# A nanobody against a Rhodoblastus histidine phosphatase family protein

Target sequence: MSRQLLLLRHAKSSWDEPDLSDHERPLAKRGRKAGALLREFFRAEAIRPDLVLVSSAKRALETLDALNPWASPPPVEILPALYHAAPETILETIRAAPGSARILLVIAHNPGLHDFALRLSGASNAAPARRMAEAYPTGALAQFELDRPWAELELNGGKLTRFVTPKELSAMERAP

Starting nanobody: EVQLVESGGGLVQAGGSLRLSCVASGITISDHDMAWYRQPPGNERDWVATIVRDSTSYADSVKGRFTVSRDNAKNTLYLQMNSLEPEDTATYYCWDDDTSIWGQGTLVTVSS

Backbone model:
């Protein structure tokens, strides 16, 4: 019954086109580079989502695109409700995930995603939880282990096992 | 310590205007991505506007009526709210993305 939940904040978006709506703003070049670092991390750690829930915002969709190619491409649900979603909406969206999904990737926005991640982790003193509490930058990834079905997920119900940022991943690549 | 303090809320009649302020300490706001959110009574917190350097974006519900700006010399973020409607009634919060710090909020009540 073990499940994994991966919470990814979309990568850095571009402000180069002031006439675009917020919903249609794409990734910046830095954001695409962060996506490539995350793709290599997923491959190196053998992280294989079997369902993706992604905000309809262009920057979230392009973050997902930057993770291609997958060894085994997951099904993708594009959800307008995740666009600037509050933490309560993120929780209800995850609760609605099919019970057959074991490794769920959610791509969404701060502050709702950060607040949800903190509430899911609860009062942990572990080093990943302390780092996550300090900041949740664009392209950051939190990984949780859960022991309940999605429909029964409650706050404090997740064990944060990993928190990584593009800055950390970039530093690891430069270190031989 | 980083602090954000909102002010300028109050009671205003529909069609009126208010300007909210968010005074920052512990950060230099010109270096940070910042936003305004609002929480209507009994509802979730909704995104209102974002400012990144000189670029701004707005929720559809406020576009053309609200303007976010900042005064770097006063280290203050502003939200100018024009043509206010009863649906704009909410507690307004400023938020700093880089530190994940919220202000404590300022209440705006728009009466008909």
């Amino acid at each position: 019954m073990s499940r994994q939940l991966l919470l990814l904040r979309h990568a850095k978006s571009s402000w180069d086109e002031p006439d675009l709506s917020d919903h249609e703003r794409p990734l910046a070049k830095r954001g695409r580079k962060a996506g490539a670092l995350l793709r290599e991390f997923f491959r190196a750690e053998a992280i294989r989502p079997d369902l993706v829930l992604v905000s309809s915002a262009k920057r979230a969709l392009e973050t997902l695109d930057a993770l291609n190619p997958w060894a085994s491409p997951p099904p993708v649900e594009i959800l307008p409700a995740l666009y600037h979603a509050a933490p309560e909406t993120i929780l209800e969206t995850i609760r609605a995930a099919p019970g057959s999904a074991r490794i769920l990737l959610v791509i969404a926005h701060n502050p709702g995603l950060h607040d949800f991640a903190l509430r899911l982790s609860g009062a942990s003193n572990a080093a990943p939880a302390r780092r996550m509490a300090e900041a949740y930058p664009t392209g950051a990834l939190a990984q949780f282990e859960l022991d309940r079905p999605w429909a029964e997920l409650e706050l404090n119900g997740g064990k944060l096992t990993r928190f990584v940022t593009p800055k950390e991943l970039s530093a690891m690549e430069r270190a031989p | 310590e980083v602090q954000l303090v909102e002010s300028g809320g109050g009671l205003v009649q529909a069609g009126g205007s208010l300007r909210l302020s968010c005074v920052a300490s512990g950060i230099t706001i010109s270096d940070h991505d910042m936003a305004w959110y609002r929480q209507p009574p009994g509802n979730e917190r909704d995104w209102v506007a974002t400012i990144v350097r000189d670029s701004t974006s707005y929720a559809d519900s406020v576009k053309g009526r609200f303007t976010v700006s900042r005064d770097n010399a006063k280290n203050t973020l502003y939200l100018q709210m024009n043509s206010l409607e009863p649906e704009d009634t909410a507690t307004y919060y400023c938020w700093d993305d880089d530190t994940s710090i919220w202000g404590q909020g300022t209440l705006v009540t728009v009466s008909s």

The site includes the target's loop residues Trp15 and Asp22, strand residue Arg9, and helix residues Pro111 and His114. The binder's CDR2 faces Trp15 and Asp22, while CDR3 reaches the other three.

All structures and binding outcomes here are computed predictions, not measurements. Numbering runs sequentially along each chain rather than by an antibody scheme. Each trial modifies the best design so far and is compared with it.

## CDR2 and the His114 contact

Q: Binder Ser55 rests against target Trp15, and binder Ser100 hydrogen-bonds to target His114. Can S55G/S100M be regarded as beneficial?

A: No, it is predicted to be highly detrimental. The binder shifts, Gly55 only grazes Trp15, and Met100 lies against the target's His114 and Tyr136. Reduced Trp15 packing or the lost hydrogen bond could be responsible.

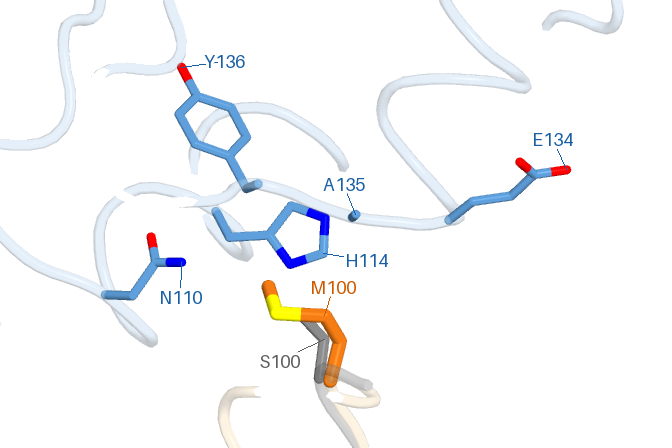
S100M is shown near target His114 and Tyr136, with the old side chain gray, the new one orange and target residues blue. Here and below, any dashes link polar atoms that lie close in one sampled model; the description keeps to bonds found in a majority of the models.

Q: Does S55D/S100P, replacing the same serines beside target Trp15 and His114, damage the interface?

A: Yes, predicted binding suffers greatly. No reliable bound arrangement emerges, so contacts cannot explain why.

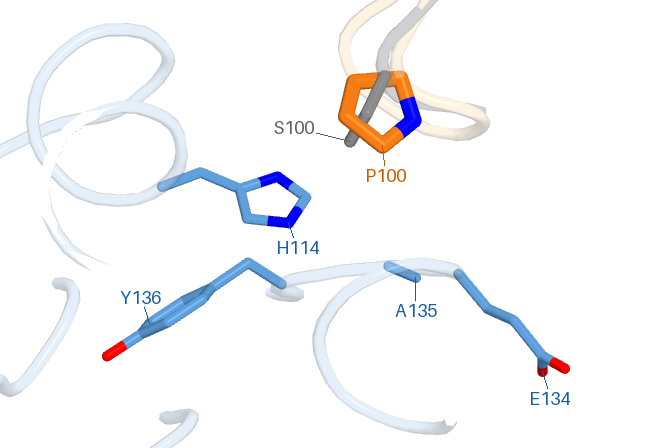
S100P is overlaid on the earlier pose, near target His114 and Tyr136.

Q: Binder Thr56 grazes target Trp15, while binder Ser57 touches target Trp15 and Asp22, hydrogen-bonding to the latter. Is binding enhanced by T56S/S57Y?

A: No, it is predicted to be greatly diminished. Ser56 makes no lasting contact, and Tyr57 meets target Ser21, Asp22 and Arg25. The binder shifts: its Arg53 reaches Trp15, its Thr50 and Ser55 leave that ring, and its Ser100 loses the His114 bond. Tyrosine may be too bulky here.

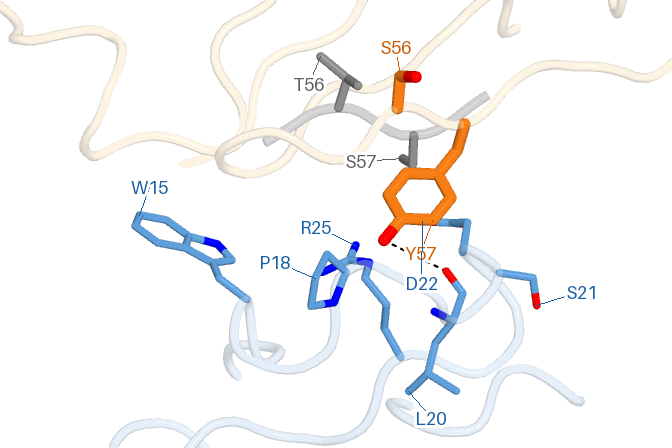
T56S/S57Y is shown with target Trp15, Ser21, Asp22 and Arg25.

## The salt bridges and their neighbours

Q: Binder Asp33 forms a salt bridge with target Lys12, and binder Ser55 touches target Trp15. Any benefit from D33Q/S55N?

A: Yes, a predicted benefit, and both substitutions carry forward. Gln33 just brushes target Arg9, while Asn55 stays against Trp15. The Lys12 bridge appears dispensable, though neither substitution can be credited alone.

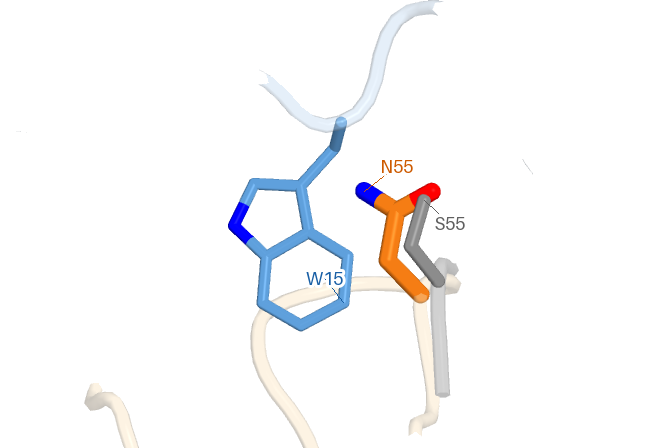
S55N is shown beside target Trp15.

Q: Binder Asp97 forms a salt bridge with target Arg9, and binder Ser100 bonds to target His114. How does D97T/S100N affect recognition?

A: Predicted recognition suffers greatly. Thr97 makes a backbone hydrogen bond to target Asn110, while Asn100 touches His114 and bonds to target Asp115. These gains probably cannot replace the lost charge pair.

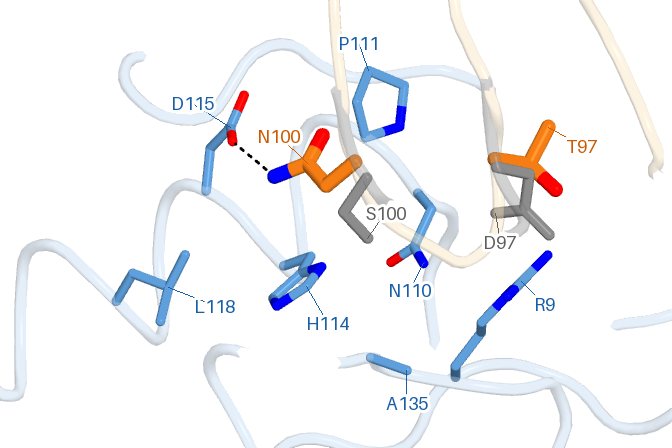
D97T/S100N is shown with target Arg9, Asn110, His114 and Asp115.

Q: Binder Ile29 has no lasting target contact, and binder Thr99 grazes target Glu134. Does I29L/T99G make a better binder?

A: No, it is predicted to make a worse one. Leu29 remains out of contact and Gly99 still grazes Glu134, so the contacts leave the decline unexplained.

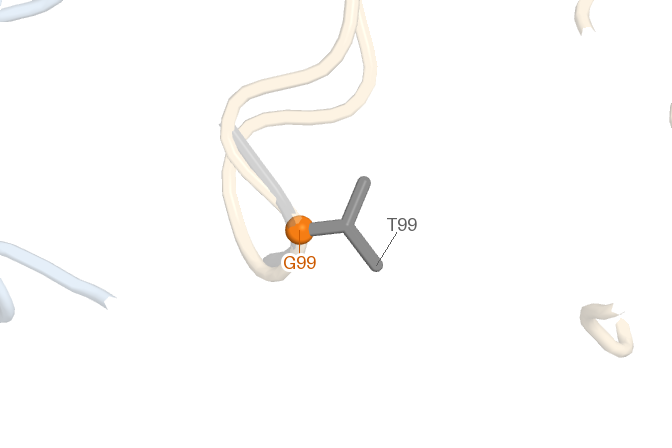
T99G is shown with no target residue near enough to draw.

## Around Asp22 and Arg9

Q: Binder Ser57 touches target Trp15 and bonds to target Asp22, while binder Asp97 pairs with target Arg9. Is S57D/D97N beneficial?

A: No, it is predicted to be highly detrimental. Asp57 bonds to Asp22's backbone but brings two negative charges together. Asn97 keeps only a hydrogen bond to Arg9, and binder Ser100 loses its bond to target His114. Both repulsion and the missing salt bridge may contribute.

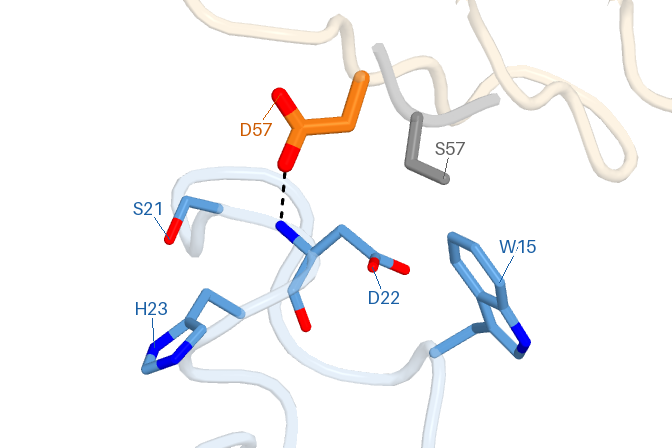
S57D is shown with target Trp15 and Asp22.

Q: Binder Ser57 and Ser100 hydrogen-bond to target Asp22 and His114, respectively. Does S57T/S100N damage the interface?

A: No, predicted binding benefits, and both substitutions are kept. Thr57 lies against target Trp15 and Asp22 without the hydrogen bond. Asn100 contacts His114 and bonds to both it and target Asp115. Either substitution could help, and Asn100's presence here suggests that D97T drove the D97T/S100N loss.

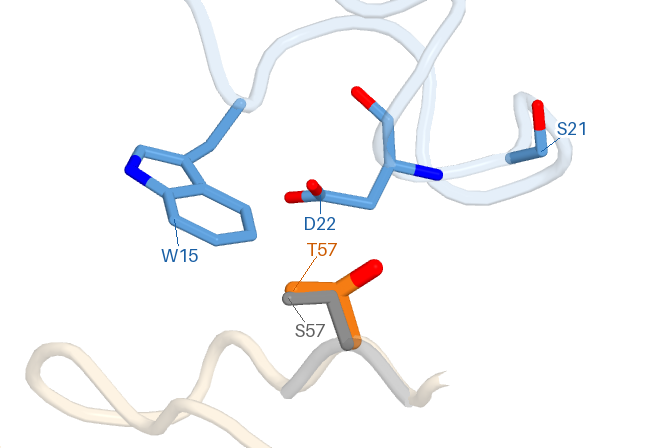
S57T is shown with target Trp15, Ser21 and Asp22.

Q: Binder Val52 rests on target Trp15, and binder Asp97 pairs with target Arg9. Is binding enhanced by V52L/D97G?

A: No, predicted binding is greatly diminished. Leu52 still meets Trp15, but Gly97 makes no lasting contact, again implicating the lost salt bridge.

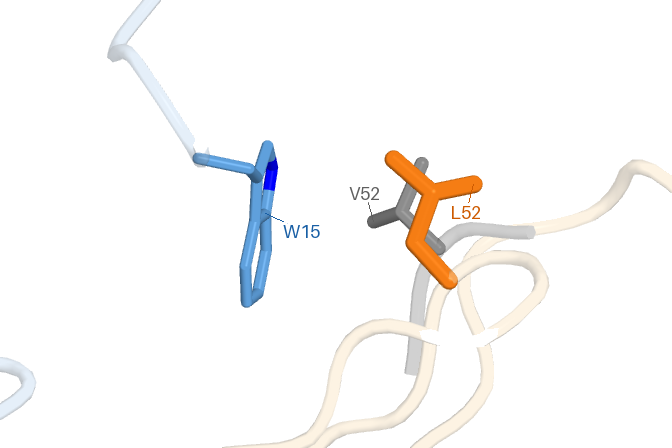
V52L is shown beside target Trp15.

## Along CDR3

Q: Binder Asp97 pairs with target Arg9, and binder Asn100 bonds to target His114 and Asp115. Any benefit from D97Q/N100K?

A: None, it is a large predicted liability. The binder cannot be placed with confidence, so its contacts are unknown. A more positive CDR3 may be poorly suited to Arg9.

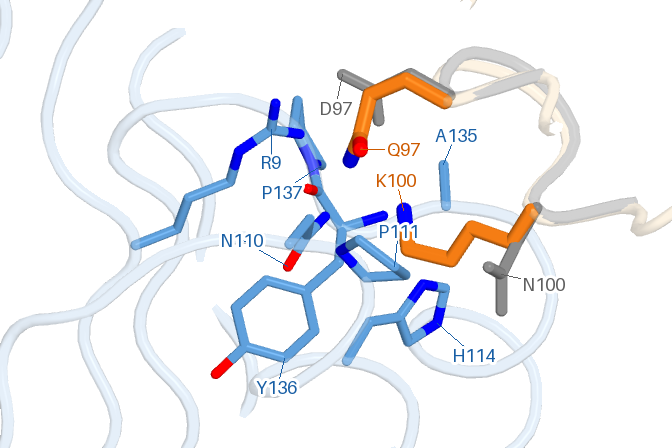
D97Q/N100K is overlaid on the earlier pose, near target Arg9 and His114.

Q: Binder Asp98 grazes target Glu134, while binder Asn100 engages target His114 and Asp115. What does D98E/N100G do to recognition?

A: Predicted recognition suffers. Glu98 only brushes target Glu134 and Ala135, and Gly100 holds no lasting contact. Losing the asparagine's interactions is the likelier cause.

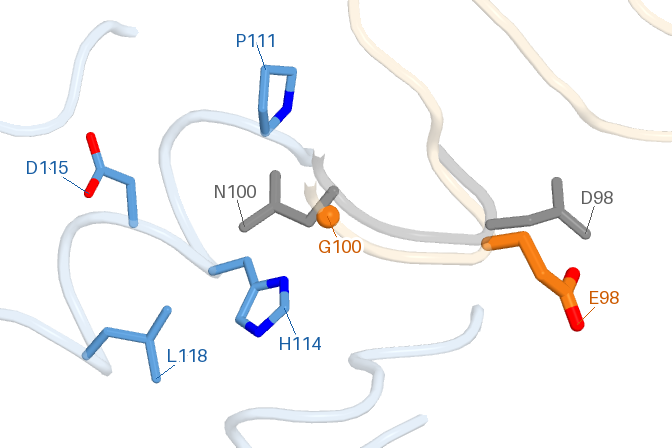
D98E/N100G is shown with target His114 and Asp115.

## The Trp15 loop

Q: Binder Asn55 and Thr57 both touch target Trp15, and Thr57 also meets target Asp22. Can N55E/T57D be regarded as beneficial?

A: No, it is predicted to be highly detrimental. No dependable pose emerges, though two added acids near Asp22 would plausibly be repelled.

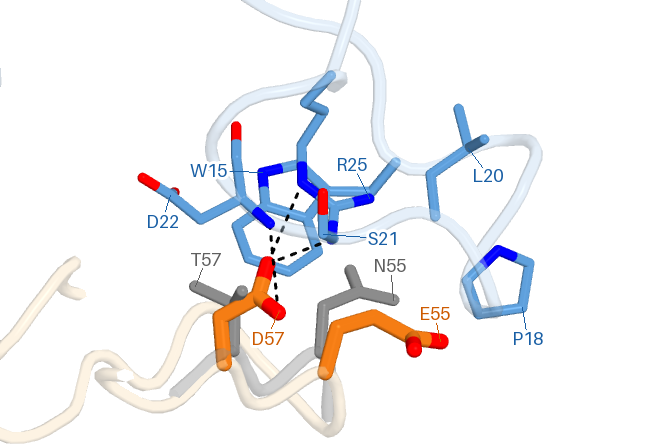
N55E/T57D is shown with target Trp15, Asp22 and Arg25.

Q: Binder Asn55 touches target Trp15, and binder Asn100 bonds to target His114 and Asp115. Does N55Y/N100K damage the interface?

A: Yes, predicted binding suffers greatly. The placement is too uncertain to read contacts. Both trials containing Lys100 end this way, which casts suspicion on it without isolating it.

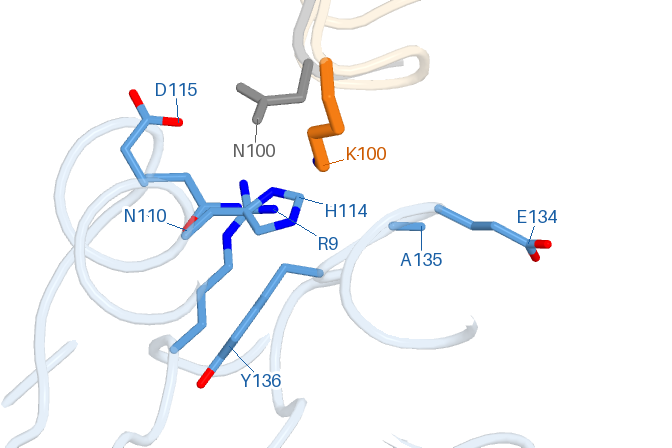
N100K is overlaid on the earlier pose, near target His114 and Asp115.

Q: Binder Asn55 rests on target Trp15, and binder Thr57 on target Trp15 and Asp22. Is binding enhanced by N55Y/T57G?

A: Yes, predicted binding is enhanced, and this becomes the best design so far. Tyr55 nestles against target Trp15, Pro18 and Arg25 and hydrogen-bonds to the backbone of target Leu20 and Asp22. Gly57 makes no lasting contact but may leave room for the ring, although the two effects are not separated.

Elsewhere, binder Gln33 and Thr50 gain packing with Trp15, and binder Glu44 with target Glu88. Binder Asn100 keeps only its hydrogen bond to target His114.

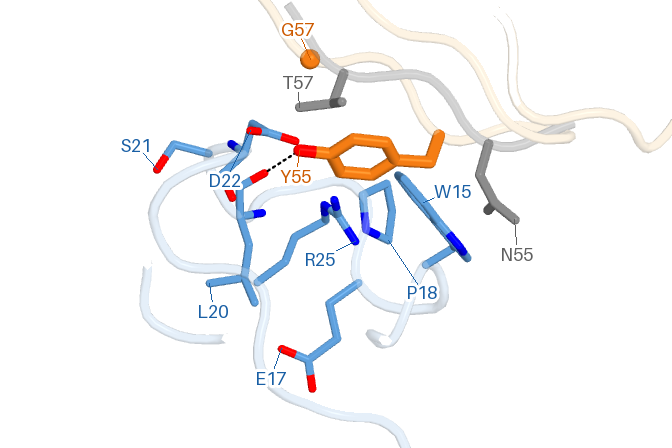
N55Y/T57G is shown with target Trp15, Pro18, Leu20, Asp22 and Arg25.

## The aromatic contacts

Q: Binder Trp95 lies against target Asn110 and Pro111, and binder Asp97 pairs with target Arg9. Any benefit from W95L/D97Q?

A: None, it is a large predicted liability. There is no trustworthy pose to inspect, but removing a broad ring and a charge together may leave CDR3 poorly anchored.

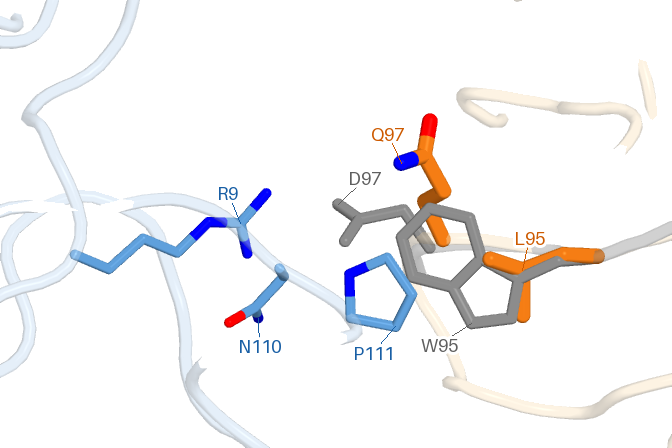
W95L/D97Q is overlaid on the earlier pose, near target Arg9, Asn110 and Pro111.

Q: Binder Tyr55 fits against the target's Trp15 loop and bonds to its backbone, while binder Asn100 bonds to target His114. How does Y55F/N100V affect recognition?

A: Predicted recognition suffers greatly. Phe55 still touches target Trp15 and Pro18 but loses target Arg25 and the backbone bonds. Val100 touches His114 without bonding. Nonpolar packing apparently cannot replace these hydrogen bonds, though each position's share is unknown.

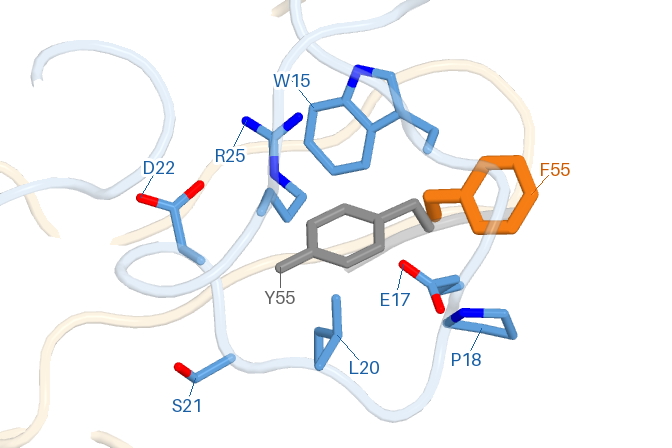
Y55F is shown with target Trp15, Pro18, Leu20 and Asp22.

## What this target wants

The best design overall carries D33Q/S55Y/S57G/S100N. It is predicted to bind far better than the start, with a confidently modelled interface.

Final nanobody: EVQLVESGGGLVQAGGSLRLSCVASGITISDHQMAWYRQPPGNERDWVATIVRDYTGYADSVKGRFTVSRDNAKNTLYLQMNSLEPEDTATYYCWDDDTNIWGQGTLVTVSS

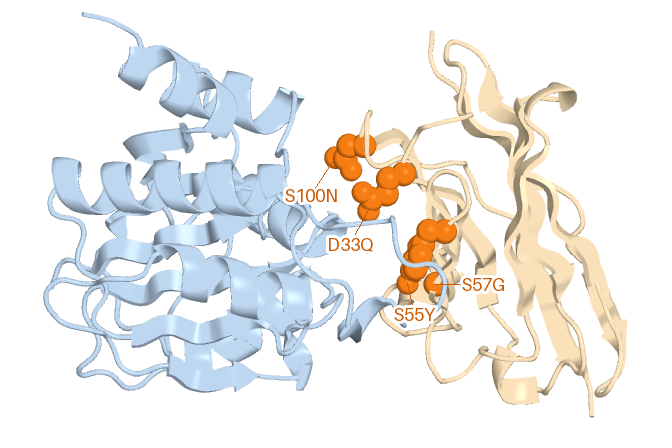
The final complex is shown with the target pale blue, the binder pale orange and side chains that differ from the start as orange spheres.

The predictions favor surrounding target Trp15 with binder Gln33, Thr50, Val52 and Tyr55. Tyrosine, paired with glycine at 57, offers a ring for packing and a hydroxyl for the loop's backbone. In CDR3, they favor aspartate at 97 for target Arg9 and a small, neutral hydrogen-bonding side chain at 100 for target His114. Binder Tyr37, Trp95 and Trp102 supply aromatic packing around target Pro111, and binder Trp47 covers target Asp22 and His84.

The predictions disfavor acids at binder positions 55 and 57, a bulky ring at 57, any tested replacement of Asp97, and lysine, glycine or nonpolar residues at 100. Because every trial pairs two substitutions, these preferences for single positions remain inferences.